The target was a tautomerase.

Target sequence: MPYVNIKITKEGATAEQKAELISGVTQLLRDVLNKNPATTVVVIDEVETDNWGIGGETVTVLRQQAALKQQDQ

Starting antibody Fv, with heavy (HC) and light (LC) chains each numbered sequentially: VH: EVQLQQSGAELVRPGASVKLSCKASGYTFKRNEMHWVKQTPVHGLEWIGAIYPLLSRTVYNQKFKGKATLTADISSTTAYMELRSLTSEDSAVYFCISELIGTGIDYWGQGTTLTVSS VL: DIVMTQSPSSLAVSAGEKVTLSCKSSQSLTDDDDELIPVAWYQQKPGLSPTLLIYWASTRHSGVPDRFTGSGSGTDFTLTITSVQAEDLAVYYCKQEKSKWTFGGGTKLEIK

The two are predicted to dock like this:
Amino acid sequence: MPYVNIKITKEGATAEQKAELISGVTQLLRDVLNKNPATTVVVIDEVETDNWGIGGETVTVLRQQAALKQQDQ
Amino acid sequence: EVQLQQSGAELVRPGASVKLSCKASGYTFKRNEMHWVKQTPVHGLEWIGAIYPLLSRTVYNQKFKGKATLTADISSTTAYMELRSLTSEDSAVYFCISELIGTGIDYWGQGTTLTVSS
Amino acid sequence: DIVMTQSPSSLAVSAGEKVTLSCKSSQSLTDDDDELIPVAWYQQKPGLSPTLLIYWASTRHSGVPDRFTGSGSGTDFTLTITSVQAEDLAVYYCKQEKSKWTFGGGTKLEIK
Repeated sequence: MPYVNIKITKEGATAEQKAELISGVTQLLRDVLNKNPATTVVVIDEVETDNWGIGGETVTVLRQQAALKQQDQ
Repeated sequence: EVQLQQSGAELVRPGASVKLSCKASGYTFKRNEMHWVKQTPVHGLEWIGAIYPLLSRTVYNQKFKGKATLTADISSTTAYMELRSLTSEDSAVYFCISELIGTGIDYWGQGTTLTVSS
Repeated sequence: DIVMTQSPSSLAVSAGEKVTLSCKSSQSLTDDDDELIPVAWYQQKPGLSPTLLIYWASTRHSGVPDRFTGSGSGTDFTLTITSVQAEDLAVYYCKQEKSKWTFGGGTKLEIK
């Protein structure tokens, strides 16, 4: 049975948006690989921006840097 | 309660097209598949295809590619099937079926009788 | 395409008798790591649309009497009706959902 993990930063995704992700991924596995939807597991992990790093920097800091750059322009 | 209300019986001439409708209620229409099935005495139940409205994804039985086109309108929770280039072989009862994805459960509409006659 | 073959094509029994309807698939519908076998059974009474009786090969849908029992695995599936009632006059269809849906040819059940 398939297992899908979706890791995203915590950005205020609504319950309905998460339901659409789970349903859509489940449907895709059915359509492409004939996987049974009843036994397809989808987990969404929302990760705080302080816990998400890119190039050695947290997303929290990267966004602050982008906002300051936007302010100078 | 899940309910599927299909459009009324159709009498059409060969060569024409017809668009059948299926109004759904009682479940989340956009996140579940709508299927269509043809029933005749000779061939029994034949699956035509399905549409997943959220993504507008369609899957067709090869036999019905070019004959049937499935669409859905999320705002009205209505599924449609257009049958083109009608012949007497298209005379049948057509069902829409809502499949509640992941549950194993489905619900059938009351059927629409199509008669293609000259 | 997965072919579903039903037998018998028709039968007649007396009320209260036990009947067993057969449905065989052209390939296995059982997955080693998936207990939910993608087989459903439908009842179609004269003049009405089909209604779901059994899903996942053996799970009875809500409101379906206990006398209806689905079973089977691999390629061989059965619907058993213990103590047939007059209202069970119908055509019974099996369907596979492992891939694009295909239906069996139906079994017509008549009450003598």

All structures and binding effects described here were computed, and none was measured experimentally.

The first variant changed LC serine 99 to asparagine in CDR-L3, where the serine only grazed target Asn34. The change was predicted to boost binding, and the variant became the baseline. The asparagine made equally marginal contact, so the contacts did not explain the gain.

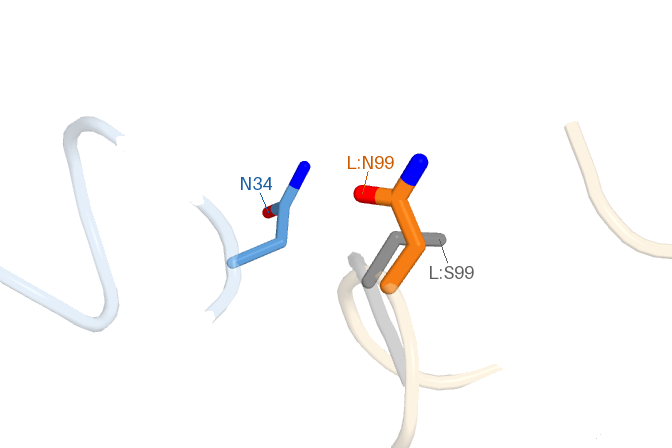
LC serine 99 to asparagine beside target Asn34, with the old side chain gray, the new one orange and target residues blue. Here and below, any dashes link polar atoms that lie close in one sampled model; a bond that most other predictions lack is treated as absent in the text.

In CDR-H2, HC arginine 57 to tyrosine was paired with HC valine 59 to isoleucine. The arginine formed a salt bridge with target Asp31, which the valine brushed. Predicted binding diminished sharply, and no reliable pose emerged. Losing the charge pair was a plausible cause, although the two changes could not be separated.

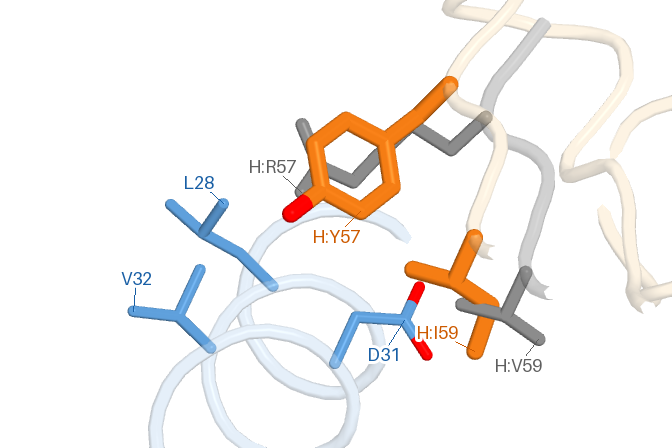
HC arginine 57 to tyrosine and valine 59 to isoleucine, with target Leu28, Asp31 and Val32.

HC leucine 54 to aspartate altered a CDR-H2 residue that rested against target Glu20. This change alone was predicted to diminish binding greatly. The complex could not be modelled with confidence, but a carboxylate beside the glutamate would probably have replaced nonpolar packing with repulsion.

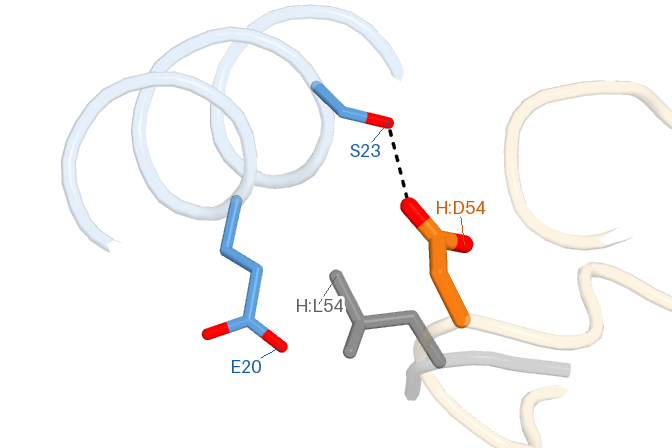
HC leucine 54 to aspartate, with target Glu20 and Ser23.

Another variant combined HC lysine 30 to leucine with HC glutamate 33 to lysine in CDR-H1. The lysine formed salt bridges with target Glu16 and Glu20. The glutamate hydrogen-bonded to target Gln27 and paired with Arg30, while lying near the like-charged Asp31. The prediction was for greatly diminished binding, with no dependable pose. Leucine could not pair with the acidic patch, which may have contributed.

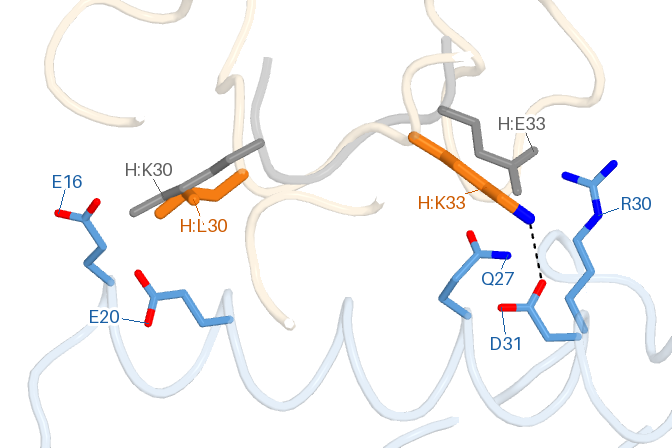
HC lysine 30 to leucine and glutamate 33 to lysine, with target Glu16, Glu20, Gln27, Arg30 and Asp31.

HC glutamate 33 to arginine, between those same opposing target charges, was tested with LC aspartate 34 to glycine, at a CDR-L1 position then just reaching target Thr39. Together they were predicted to diminish binding. The arginine packed against target Gln27 and formed a salt bridge with Asp31, but also lay against the positive Arg30, while the glycine made no lasting contact. Giving up attraction to target Arg30 for repulsion may have outweighed the new bridge.

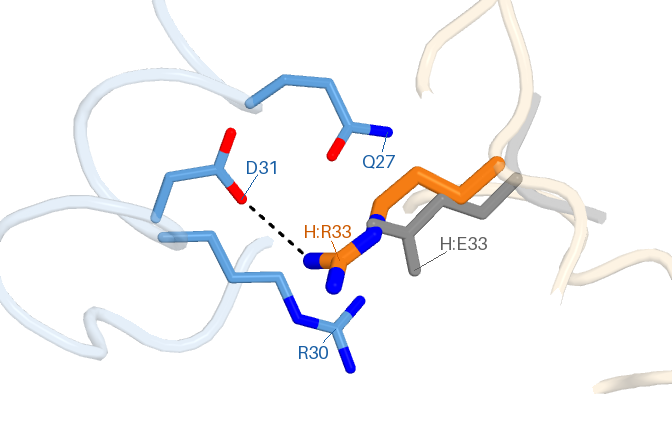
HC glutamate 33 to arginine, with target Gln27, Arg30 and Asp31.

HC glutamate 33 to histidine accompanied LC asparagine 99 to glutamine. The glutamate engaged target Gln27 and Arg30, whereas the asparagine merely skimmed Asn34. Binding was predicted to diminish steeply. With no trustworthy pose the cause was uncertain, though histidine could not have kept the bridge to target Arg30.

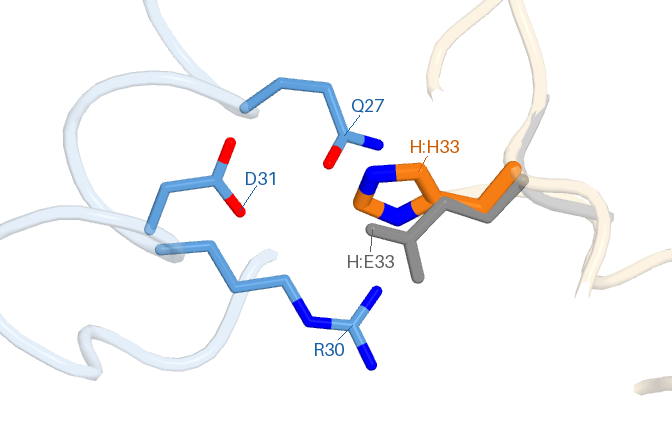
HC glutamate 33 to histidine, with target Gln27, Arg30 and Asp31.

HC tyrosine 52 to histidine was combined with HC glycine 102 to glutamine. The CDR-H2 tyrosine lay on the target helix at Gly24 and Gln27, hydrogen-bonding to Ser23 and the backbone there, while the CDR-H3 glycine grazed target Pro37 and Ala38. The pair diminished predicted binding and left the pose uncertain. Histidine may have been too short to reproduce the tyrosine's bonds.

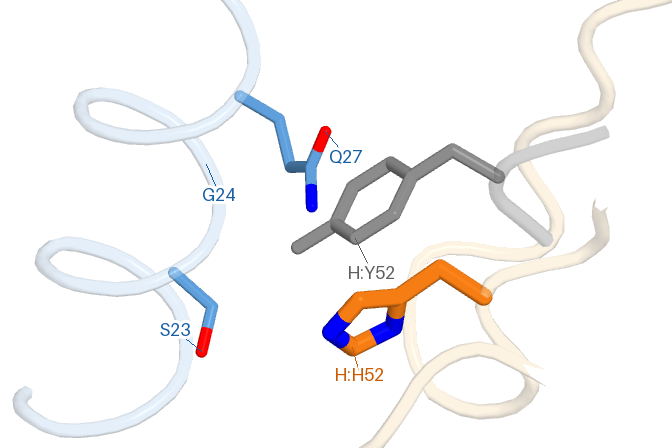
HC tyrosine 52 to histidine, with target Ser23, Gly24 and Gln27.

HC arginine 31 to threonine replaced a CDR-H1 residue that paired with target Glu16, lay along Ala19, Glu20 and Ser23, and bonded to Ser23 through its own backbone. The model predicted that this would diminish binding. It offered no firm pose, but the short, neutral threonine presumably lacked both the charge and the reach to cover this stretch of helix.

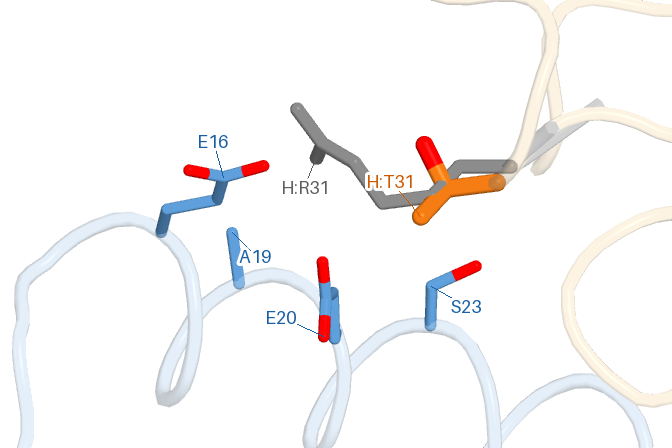
HC arginine 31 to threonine, with target Glu16, Ala19, Glu20 and Ser23.

HC leucine 54 to tyrosine and HC isoleucine 101 to lysine altered nonpolar contacts with target Glu20 and Pro37, respectively. A large drop in binding was predicted, and the antibody could not be placed reliably. The ring may have been too bulky, or the lysine's charge ill suited to a proline surface.

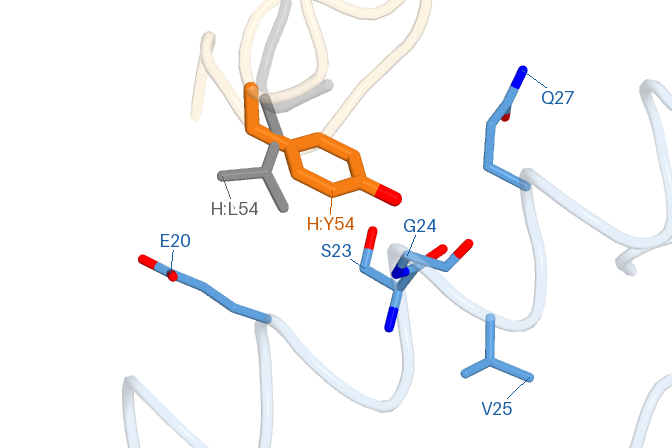
HC leucine 54 to tyrosine, overlaid on the earlier design's pose, with target Glu20, Ser23, Gly24, Val25 and Gln27.

HC tyrosine 52 to threonine and HC glycine 102 to isoleucine revisited the contact with target Ser23, Gly24 and Gln27 and the light touch on Pro37 and Ala38. These changes were predicted to diminish binding severely. No convincing pose resulted; threonine probably could not fill the ring's place, and isoleucine may have crowded the target loop.

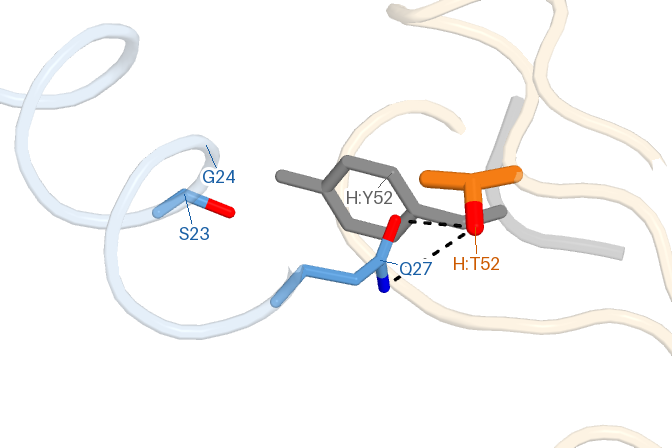
HC tyrosine 52 to threonine, with target Ser23, Gly24 and Gln27.

LC proline 38 to glutamate in CDR-L1 was joined by LC lysine 98 to glycine in CDR-L3. The proline had no persistent target contact, and the lysine only brushed target Asn34. The combination was predicted to boost binding and was carried forward as the baseline. The glutamate formed a salt bridge with target Arg30 and packed against Asn36, while the glycine grazed Arg30 and Asn34. Target Arg30 gave up its bridges to HC Glu33 and HC Glu99, but gained hydrogen bonds to the LC Glu97 backbone and, through its own backbone, to LC Asn99. HC Ile101 also reached target Thr26. The gain probably reflected a better seat for target Arg30 on the light chain, to which removing the lysine may also have contributed.

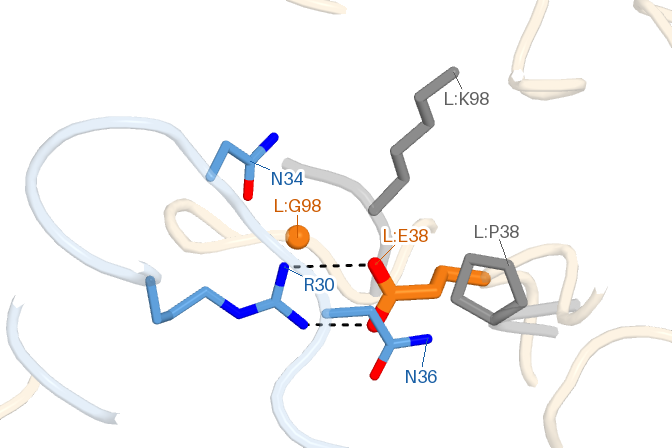
LC proline 38 to glutamate and lysine 98 to glycine, with target Arg30, Asn34 and Asn36.

HC lysine 30 to histidine and LC glutamate 38 to serine then replaced the partners of target Glu16 and Glu20 and of target Arg30. Predicted binding was greatly diminished. The histidine hydrogen-bonded to target Glu16 and touched Glu20, and the serine bonded to Asn36, while Arg30 returned to the HC glutamates and lost its CDR-L3 hydrogen bonds. Neutral polar groups were apparently poor substitutes for charge at one or both sites.

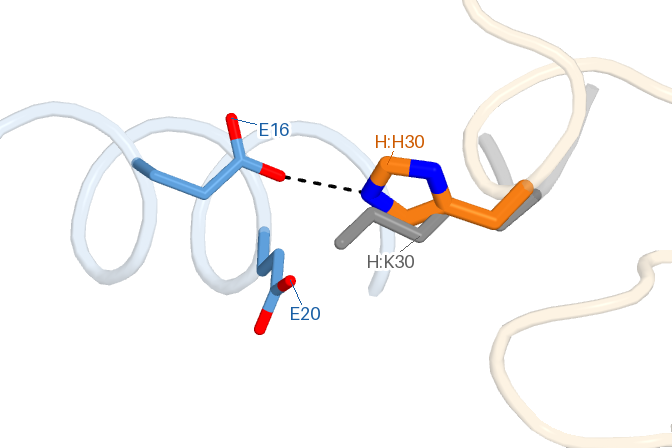
HC lysine 30 to histidine, with target Glu16 and Glu20.

HC tyrosine 52 to phenylalanine came with HC arginine 57 to glutamine. The tyrosine hydrogen-bonded to target Ser23 and the Gly24 backbone, and the arginine paired with Asp31. This variant was predicted to diminish binding markedly and yielded no secure pose. Losing the hydroxyl, the charge or both could have been responsible.

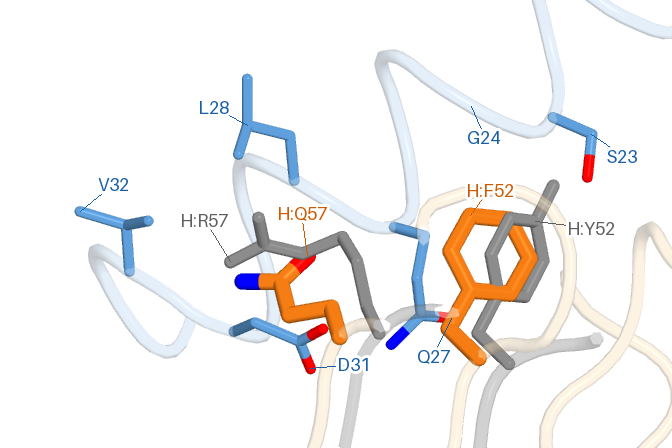
HC tyrosine 52 to phenylalanine and arginine 57 to glutamine, with target Ser23, Gly24, Gln27, Leu28, Asp31 and Val32.

In CDR-L1, LC aspartate 33 to isoleucine and LC glutamate 38 to aspartate altered residues that formed salt bridges with target Lys35 and Arg30, respectively. Modelled binding diminished substantially. The isoleucine had no stable contact, and the new aspartate bonded to target Asn36 while Arg30 reverted to the HC glutamates. Aspartate seemed too short to hold the arginine, although the lost bridge to target Lys35 may also have mattered.

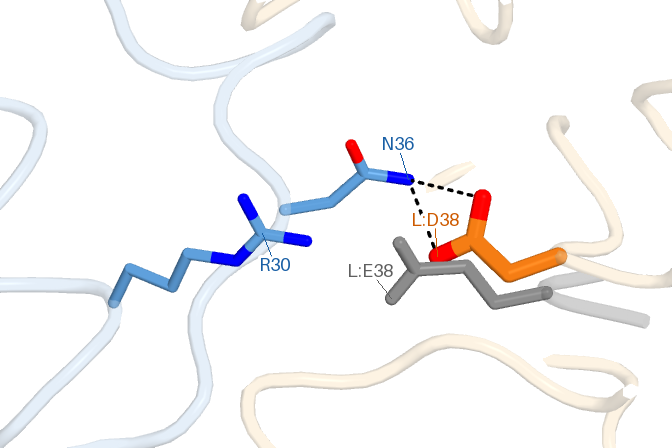
LC glutamate 38 to aspartate, with target Arg30 and Asn36.

HC glutamate 33 to arginine was tried again, now with HC isoleucine 101 to leucine. In this baseline the glutamate bonded to target Gln27 and sat near Asp31 without bridging to Arg30, and the isoleucine packed against target Thr26 and Pro37. The pair was predicted to boost binding and was retained. The arginine packed against target Gln27 and paired with Asp31, and the leucine extended the packing to Ser23, although LC Asn99 lost its bond to the Arg30 backbone and its packing on Asn34. With target Arg30 held by the light chain, arginine could probably reach Asp31 without the earlier repulsion, but its contribution was not separated from the leucine's.

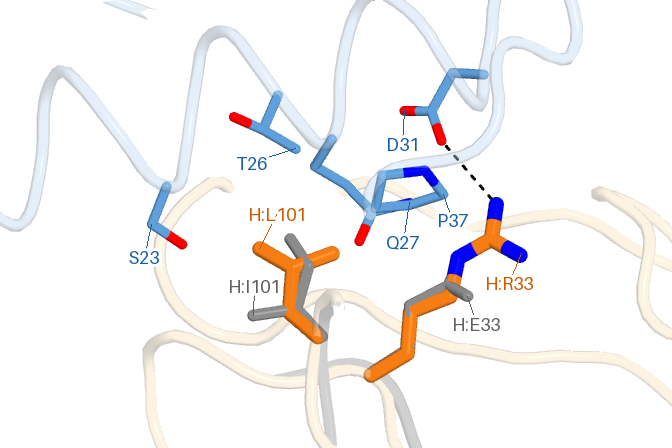
HC glutamate 33 to arginine and isoleucine 101 to leucine, with target Ser23, Thr26, Gln27, Asp31 and Pro37.

This variant was the best overall, carrying HC Arg33 and Leu101 with LC Glu38, Gly98 and Asn99. It was predicted to bind far better than the starting antibody, with moderate confidence in the interface.

Final design: VH: EVQLQQSGAELVRPGASVKLSCKASGYTFKRNRMHWVKQTPVHGLEWIGAIYPLLSRTVYNQKFKGKATLTADISSTTAYMELRSLTSEDSAVYFCISELLGTGIDYWGQGTTLTVSS VL: DIVMTQSPSSLAVSAGEKVTLSCKSSQSLTDDDDELIEVAWYQQKPGLSPTLLIYWASTRHSGVPDRFTGSGSGTDFTLTITSVQAEDLAVYYCKQEGNKWTFGGGTKLEIK

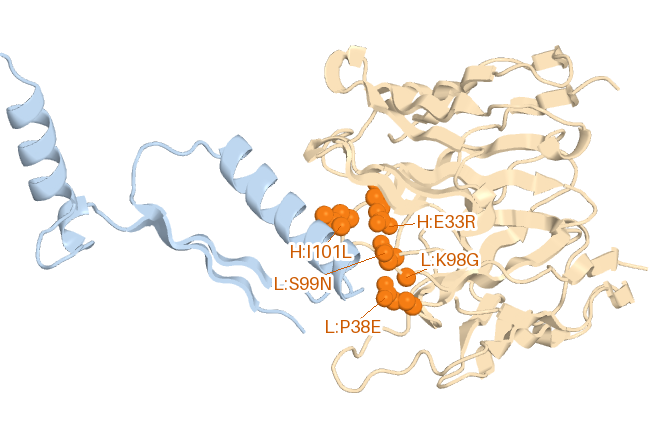
The final complex, with the target pale blue, the antibody pale orange and the changed side chains as orange spheres.

Taken together, the predictions favored long, positive side chains facing the target's acidic helical residues: HC Lys30 and Arg31 at Glu16 and Glu20, and HC Arg57 at Asp31. Between these, they favored HC Tyr52 against target Ser23 and Gly24, and medium-sized nonpolar side chains at HC 54 and HC 101. Target Arg30 was best served by glutamate at LC 38, alongside LC Gly98 and Asn99, and arginine at HC 33 featured in a gain only in that setting. The predictions argued against an acid at HC 54 and against shortening and neutralizing HC Arg31. Less directly, because the changes came in pairs, they also disfavored replacing HC Tyr52, removing the charge at HC 30 or HC 57, and shortening LC Glu38.